The surface this nanobody covered was a mostly helical patch on the CARD domain of a putative inhibitor of apoptosis from pig (Sus scrofa), where exposed isoleucines, an alanine and a tyrosine lay among polar and charged side chains. Every structure and effect on binding here was computed rather than measured, so treat them as plausible guesses.

Target: EPPNDLSLIRKNRMALFQHLTCVLPILDSLLIARVISEQEHDVIKQKTQTSLQARELIDIILVKGNYAATIFKNSLQEIDPMLYKHLFVQQ

Starting nanobody: QVQLQESGGGLVQPGGSLRLSCAASGSVSSSSWMGWYRQAPGKQREPVAISFTESEQLYAEPVKGRFTISRDNAQNKVYLQMNSLKPEDTAVYYCWLFQVRRSVESWGQGTQVTVSS

Computed backbone of the complex, before any changes:
Amino acid sequence: EPPNDLSLIRKNRMALFQHLTCVLPILDSLLIARVISEQEHDVIKQKTQTSLQARELIDIILVKGNYAATIFKNSLQEIDPMLYKHLFVQQ
Amino acid sequence: QVQLQESGGGLVQPGGSLRLSCAASGSVSSSSWMGWYRQAPGKQREPVAISFTESEQLYAEPVKGRFTISRDNAQNKVYLQMNSLKPEDTAVYYCWLFQVRRSVESWGQGTQVTVSS
């Protein structure tokens, strides 16, 4: 039973809240890939603390499902490859 | 700036196959995603398939098992093999490229695919 991208994000939710710092470029990638709306993008972008942005971003991905999770994973791989490796490769 | 040119659309009977091609001109970085979106009349443009690398792809649920995306990074091309076509696949298909690190997307002009008896 191989883990899918959504389950890996769910498993690592707390670590993502603590360590995900490059939220806005990832948020832009989700918008451009059409997995989130402009309204969802703007609500997250307007939060003043990166930790709140990260929490809301991860929670939206968990609601949206596997397609959004795969977009997030591949965006993270390009934007923060060290965090990507720790969470999705070296678990 | 990247320019995209699609080819391979046309009229096909249900159950038939088509292969779309898209050539990118300009500087295409290794961090670029390439893919296909489609837009049926009266509907919003929707994703069909995205190639993140030569070996990692993502498909929209309605096309899984029927469509296959592939890319040739040496020639800056992406392909969409469409098998078992259905009337609901009728749409204008757009080549899409996203330069992840630059947050810049590019679109082709679109190619019509019509699936009709």

At the start, the binder's Trp33 in CDR1 and Phe52 and Leu58 in CDR2 gathered around target Ile71, while Trp96 and Phe98 in CDR3 covered target Ile32 (numbering is sequential along each chain). Framework residues Tyr37 and Pro47 also made contact. Salt bridges joined binder Glu56, Arg101 and Glu105 to target Lys73, Glu78 and Arg34, respectively. Each mutant was compared with its parent, the best design up to that point.

The first mutant had histidine in place of Phe98 and isoleucine in place of Val100, both in CDR3, and was a poorer predicted binder. Like the phenylalanine, His98 lay against target Ser29 and Ile32, and it added a hydrogen bond to the serine. Ile100 kept the valine's contacts with target Glu78 and Ile79. A more polar ring may have suited Ile32 less well despite the new bond, but this mutant could not separate the two swaps.

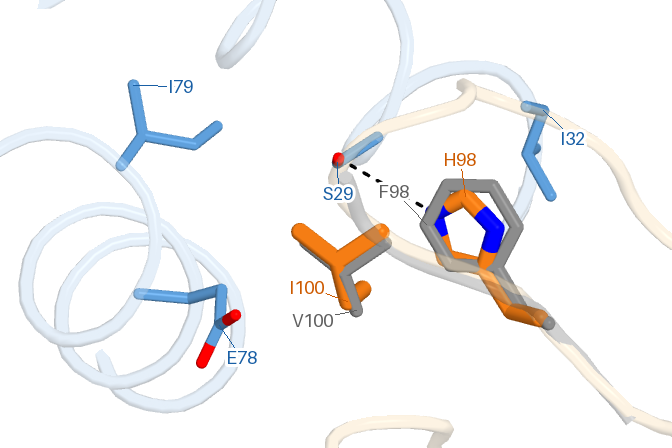
Histidine in place of Phe98 and isoleucine in place of Val100, with old side chains gray, new ones orange, and target Ser29, Ile32, Glu78 and Ile79 blue. The close-ups each come from a single predicted structure, whose polar contacts are dashed; some don't hold up in repeat predictions, and the text doesn't count them.

Histidine in place of Phe52, in CDR2, was predicted to be very harmful. The phenyl ring had rested across target Thr70, Ile71 and Asn74, whereas the mutant could not be placed reliably on the target. Histidine is flat too, but smaller and more polar, so it probably made a poor cover for the nonpolar parts of that helix.

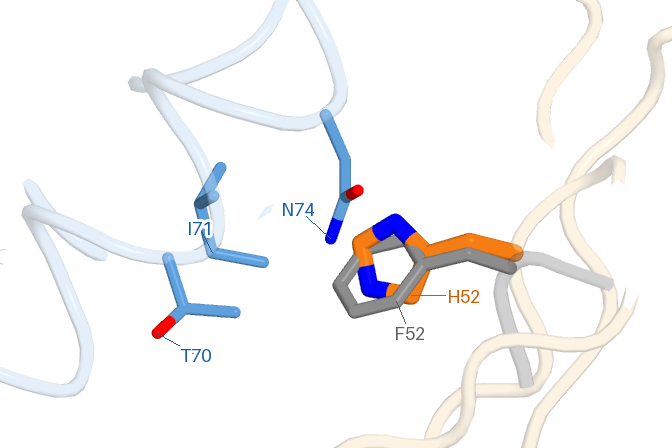
Histidine in place of Phe52, beside target Thr70, Ile71 and Asn74.

With leucine in place of Phe52, the nanobody was a much poorer predicted binder. Leucine reached target Asn74 but no longer Thr70 or Ile71, and the whole binder shifted. Its Tyr37 lost a hydrogen bond to the backbone of target Ala33, its Pro47 left target Tyr67, and its Arg101 lost the salt bridge to target Glu78. Hydrophobicity alone was apparently insufficient, and the ring's shape may have helped seat the rest of the interface.

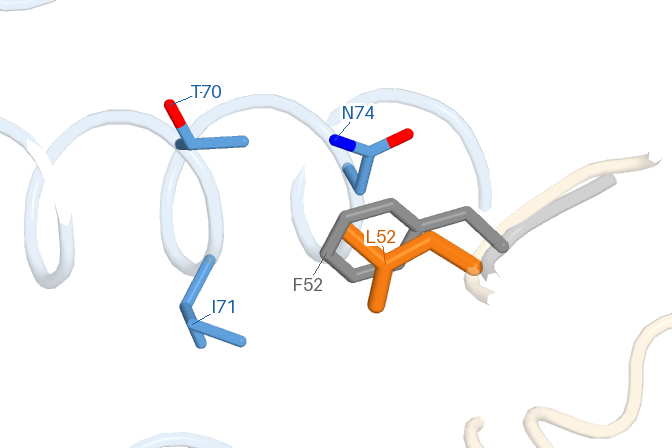
Leucine in place of Phe52, with target Thr70, Ile71 and Asn74.

Histidine in place of Phe98, this time alone, gave a far poorer predicted binder. Phe98 had covered target Ser29 and Ile32, and no dependable model of the mutant complex emerged. This supported the idea that a polar ring was unwelcome there. The contacts did not explain why the same swap had done less damage alongside Ile100.

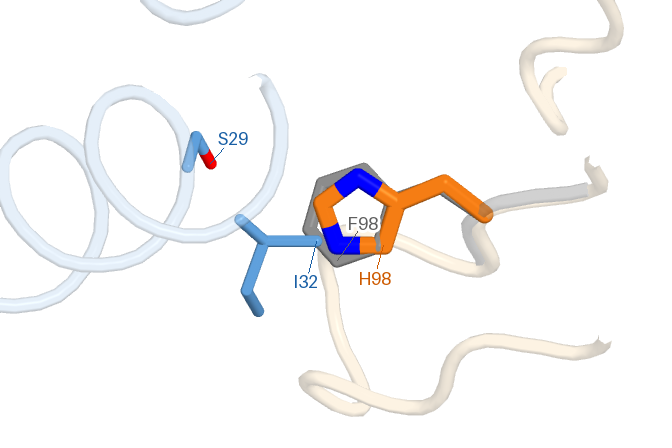
Histidine in place of Phe98, overlaid on the parent's pose near target Ser29 and Ile32.

Arginine in place of Glu105, in CDR3, was predicted to do great harm. The glutamate had touched target Ile32 and paired with target Arg34; after the swap, the binder's position was uncertain. A long, positive side chain facing another arginine was a likely source of repulsion and crowding.

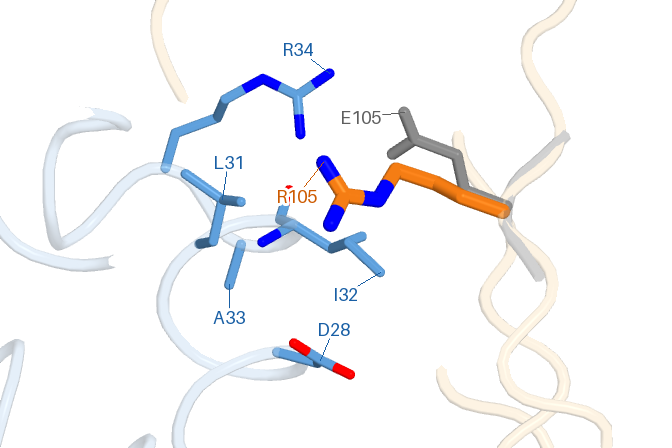
Arginine in place of Glu105, overlaid on the parent's pose near target Asp28, Leu31, Ile32, Ala33 and Arg34.

Tyrosine in place of Phe52 was predicted to be severely harmful. The parent's fit over target Thr70, Ile71 and Asn74 gave way to a complex too uncertain to interpret. Since tyrosine adds only a hydroxyl, the site may have lacked either room or a hydrogen-bonding partner for that group.

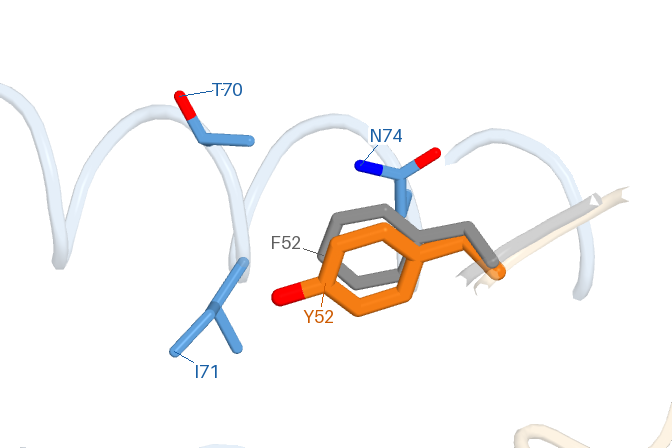
Tyrosine in place of Phe52, next to target Thr70, Ile71 and Asn74.

A mutant combining serine in place of Trp33 (CDR1) with leucine in place of Ile50 (CDR2) was a much poorer predicted binder. Trp33 had spread over target Ile71, Asn74 and Ser75, while Ile50 had only grazed target Tyr67 and Ile71. The mutant had no convincing binding arrangement. I would suspect the loss of the large indole, whose surface serine cannot replace, but neither swap was tried alone.

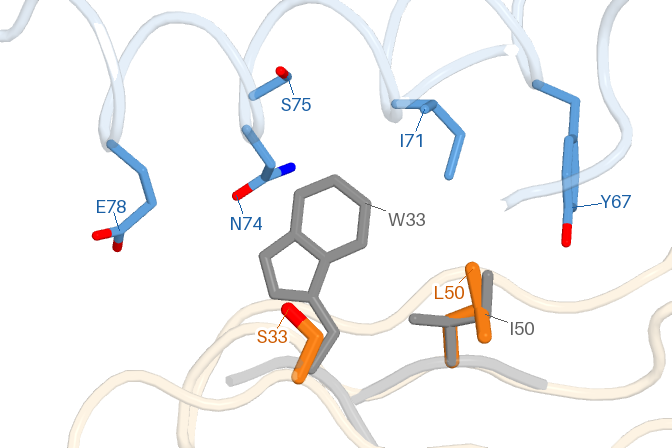
Serine in place of Trp33 and leucine in place of Ile50, overlaid on the parent's pose near target Tyr67, Ile71, Asn74, Ser75 and Glu78.

Asparagine in place of Glu105 was predicted to be harmless but no help, so the parent stayed. Asn105 still touched target Ile32 but lacked the salt bridge to target Arg34, and the binder's framework Arg45 now lay against that arginine despite their like charges. The bridge therefore seemed dispensable, suggesting that arginine at position 105 had done more than simply break it.

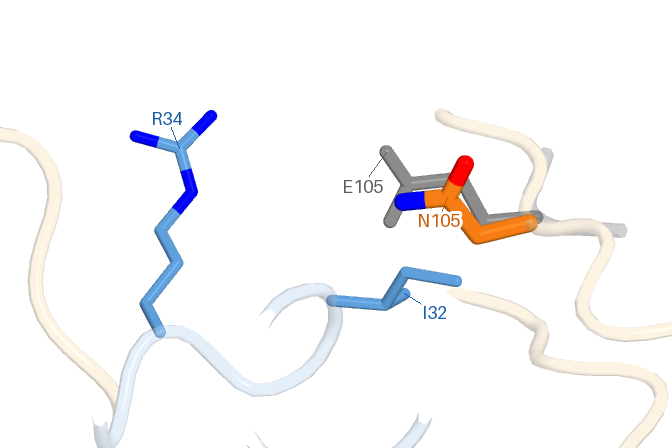
Asparagine in place of Glu105, with target Ile32 and Arg34.

With isoleucine in place of Phe98, predicted binding was essentially unchanged, and the swap was not kept. Ile98 gave up target Ser29 but stayed against target Ile32. Taken with the histidine mutants, this implied that nonpolar cover for Ile32 mattered more than having a ring.

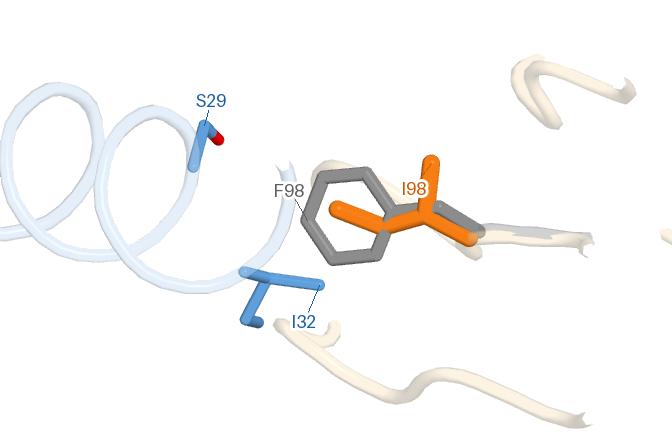
Isoleucine in place of Phe98, beside target Ser29 and Ile32.

Putting isoleucine in place of Phe52 produced a far poorer predicted binder. Without the ring across target Thr70, Ile71 and Asn74, the nanobody again had no trustworthy placement. As with leucine, a branched aliphatic side chain probably could not reproduce that broad, flat face.

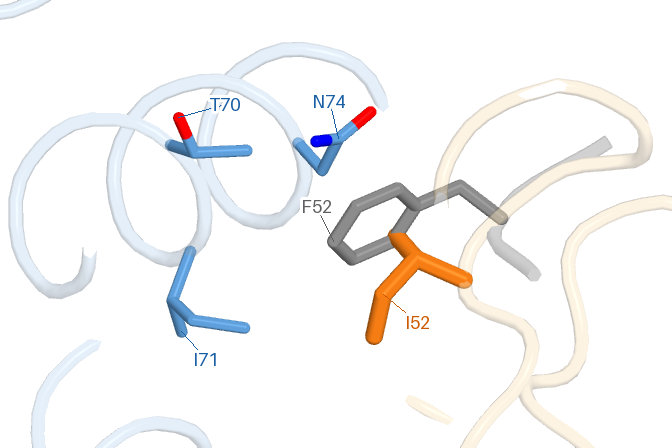
Isoleucine in place of Phe52, near target Thr70, Ile71 and Asn74.

Phenylalanine in place of Tyr59, in CDR2, was predicted to be helpful, and this mutant became the parent. Both the old and new rings only brushed target Tyr67, so the contacts did not explain the benefit of removing the hydroxyl.

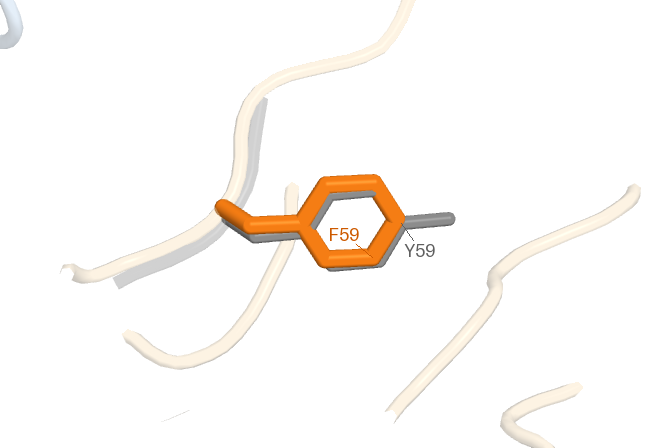
Phenylalanine in place of Tyr59, with no target residue near enough to be drawn.

Tyrosine in place of Arg101, in CDR3, made the nanobody a much poorer predicted binder than its Phe59 parent. The arginine had held target Glu78 through both a salt bridge and a hydrogen bond to its backbone, and the mutant complex could not be modelled with any certainty. A stiff, neutral ring presumably could not stand in for a flexible, positive side chain there.

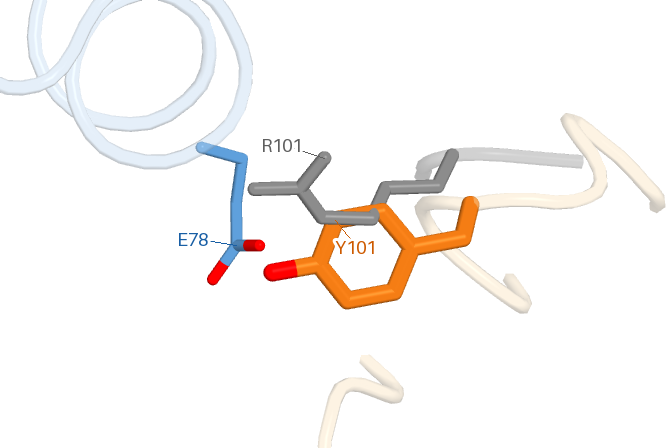
Tyrosine in place of Arg101, overlaid on the parent's pose near target Glu78.

Leucine in place of Glu105 was predicted to be harmful. It kept the contact with target Ile32 and lost the salt bridge to target Arg34, while binder Arg45 gained a backbone hydrogen bond to that arginine. Asparagine had lost the same bridge without penalty, so the likelier problem was a bulky, greasy group beside charged residues.

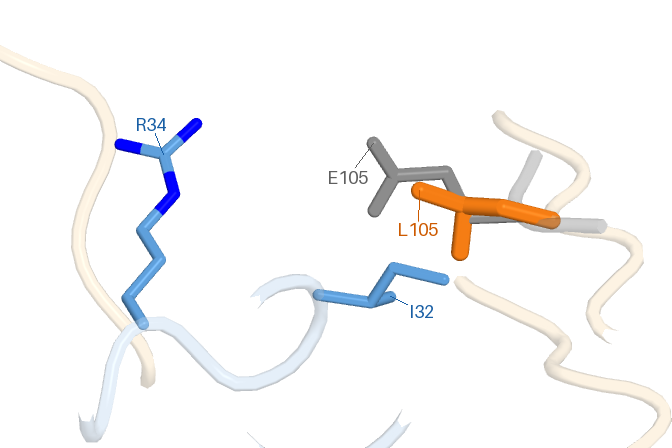
Leucine in place of Glu105, beside target Ile32 and Arg34.

Aspartate in place of Glu105 gave a better predicted binder and was carried forward with Phe59. The shorter acid still touched target Ile32 but formed no salt bridge with target Arg34. Elsewhere, binder Arg101 settled against target Glu78, and binder Arg45 came close to Arg34. A compact negative charge might have eased the repulsion between Arg45 and Arg34, though the contacts did not establish that.

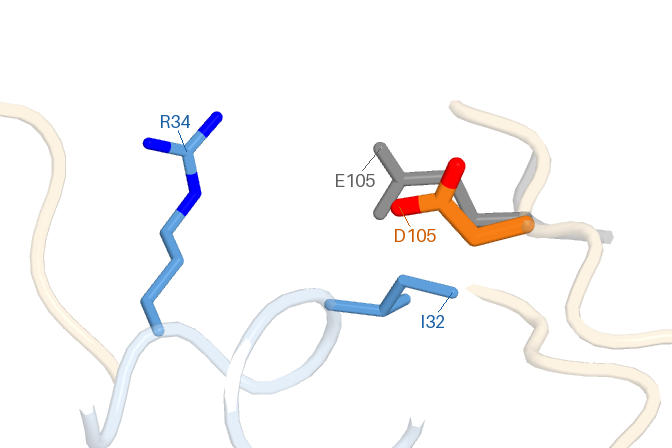
Aspartate in place of Glu105, with target Ile32 and Arg34.

Asparagine in place of Glu54 (CDR2) and leucine in place of Ser103 (CDR3) were together predicted to be helpful, and both joined the parent. Glu54 had made no lasting contact, whereas Asn54 hydrogen-bonded to target Asn74 and Gln77 and rested against the latter. Ser103 had only skimmed target Asp28 and Ile32, while Leu103 lay against both and reached target Pro25. Binder Trp33 and Thr53 also gained hydrogen bonds to target Glu78. The leucine plausibly buried more nonpolar surface, and a neutral amide may have suited the neighborhood of Glu78 better than an acid, but neither swap could be credited separately.

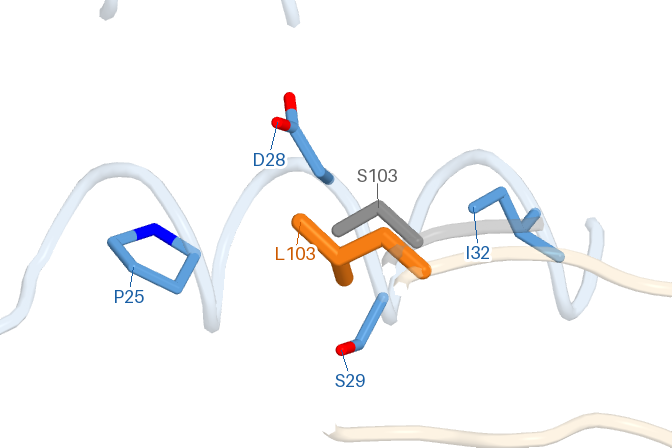
Leucine in place of Ser103, among target Pro25, Asp28, Ser29 and Ile32.

With serine in place of Thr53 and arginine in place of Glu56, both in CDR2, the mutant was neither a better nor a poorer predicted binder, and the parent was retained. Ser53 preserved the hydrogen bond to target Glu78. Arg56 lost the glutamate's hydrogen bond to target Asn74 and turned its salt bridge with target Lys73 into a meeting of like charges, but the swap also removed an acid from beside target Asp5. Binder Trp33 gained packing against Glu78, while binder Ser31 lost its hydrogen bond to that residue. These gains and losses may have roughly cancelled.

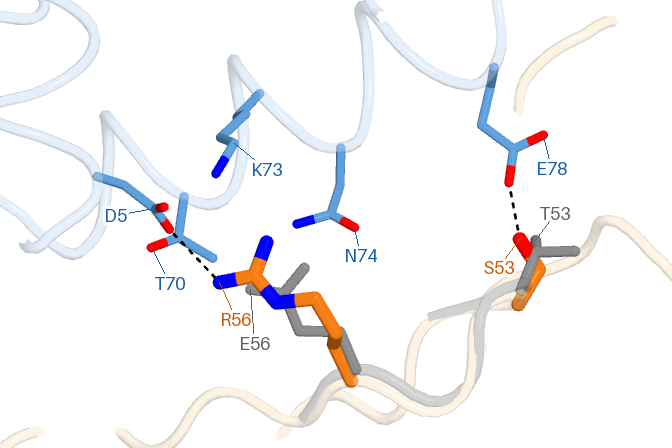
Serine in place of Thr53 and arginine in place of Glu56, with target Asp5, Thr70, Lys73, Asn74 and Glu78.

The best design overall carried asparagine in place of Glu54, phenylalanine in place of Tyr59, leucine in place of Ser103 and aspartate in place of Glu105. It was a far better predicted binder than the starting nanobody, and its interface was modelled with confidence.

Final nanobody: QVQLQESGGGLVQPGGSLRLSCAASGSVSSSSWMGWYRQAPGKQREPVAISFTNSEQLFAEPVKGRFTISRDNAQNKVYLQMNSLKPEDTAVYYCWLFQVRRLVDSWGQGTQVTVSS

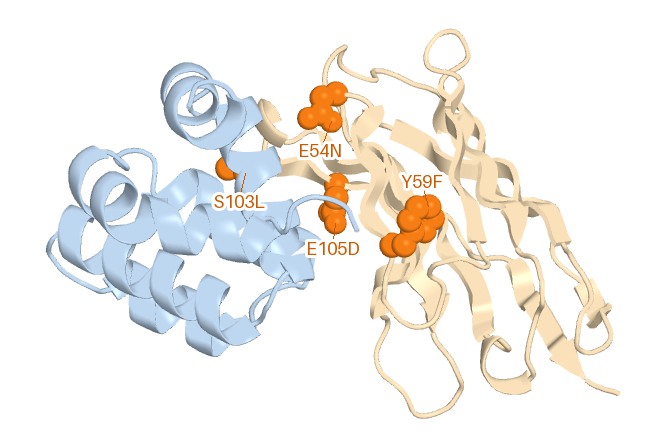
The whole final complex, with the target pale blue, the binder pale orange, and side chains that differ from the start as orange spheres.

For this target, the predictions favored nonpolar cover over two patches, with polar contacts around them. At target Ile71, that meant keeping binder Phe52, probably along with Trp33. At target Ile32, it meant phenylalanine or isoleucine at binder position 98, beside the untested Trp96, with Leu103 extending the cover as part of a pair with Asn54. Around target Asn74, Gln77 and Glu78, the favored design offered hydrogen-bonding side chains and the positive Arg101. Binder position 105 did best with a short polar residue, especially aspartate, and position 59 with phenylalanine, for reasons that remained unclear. The predictions argued against histidine, leucine, isoleucine or even tyrosine at binder position 52, histidine at 98, tyrosine at 101, arginine or leucine at 105, and serine at 33 combined with leucine at 50.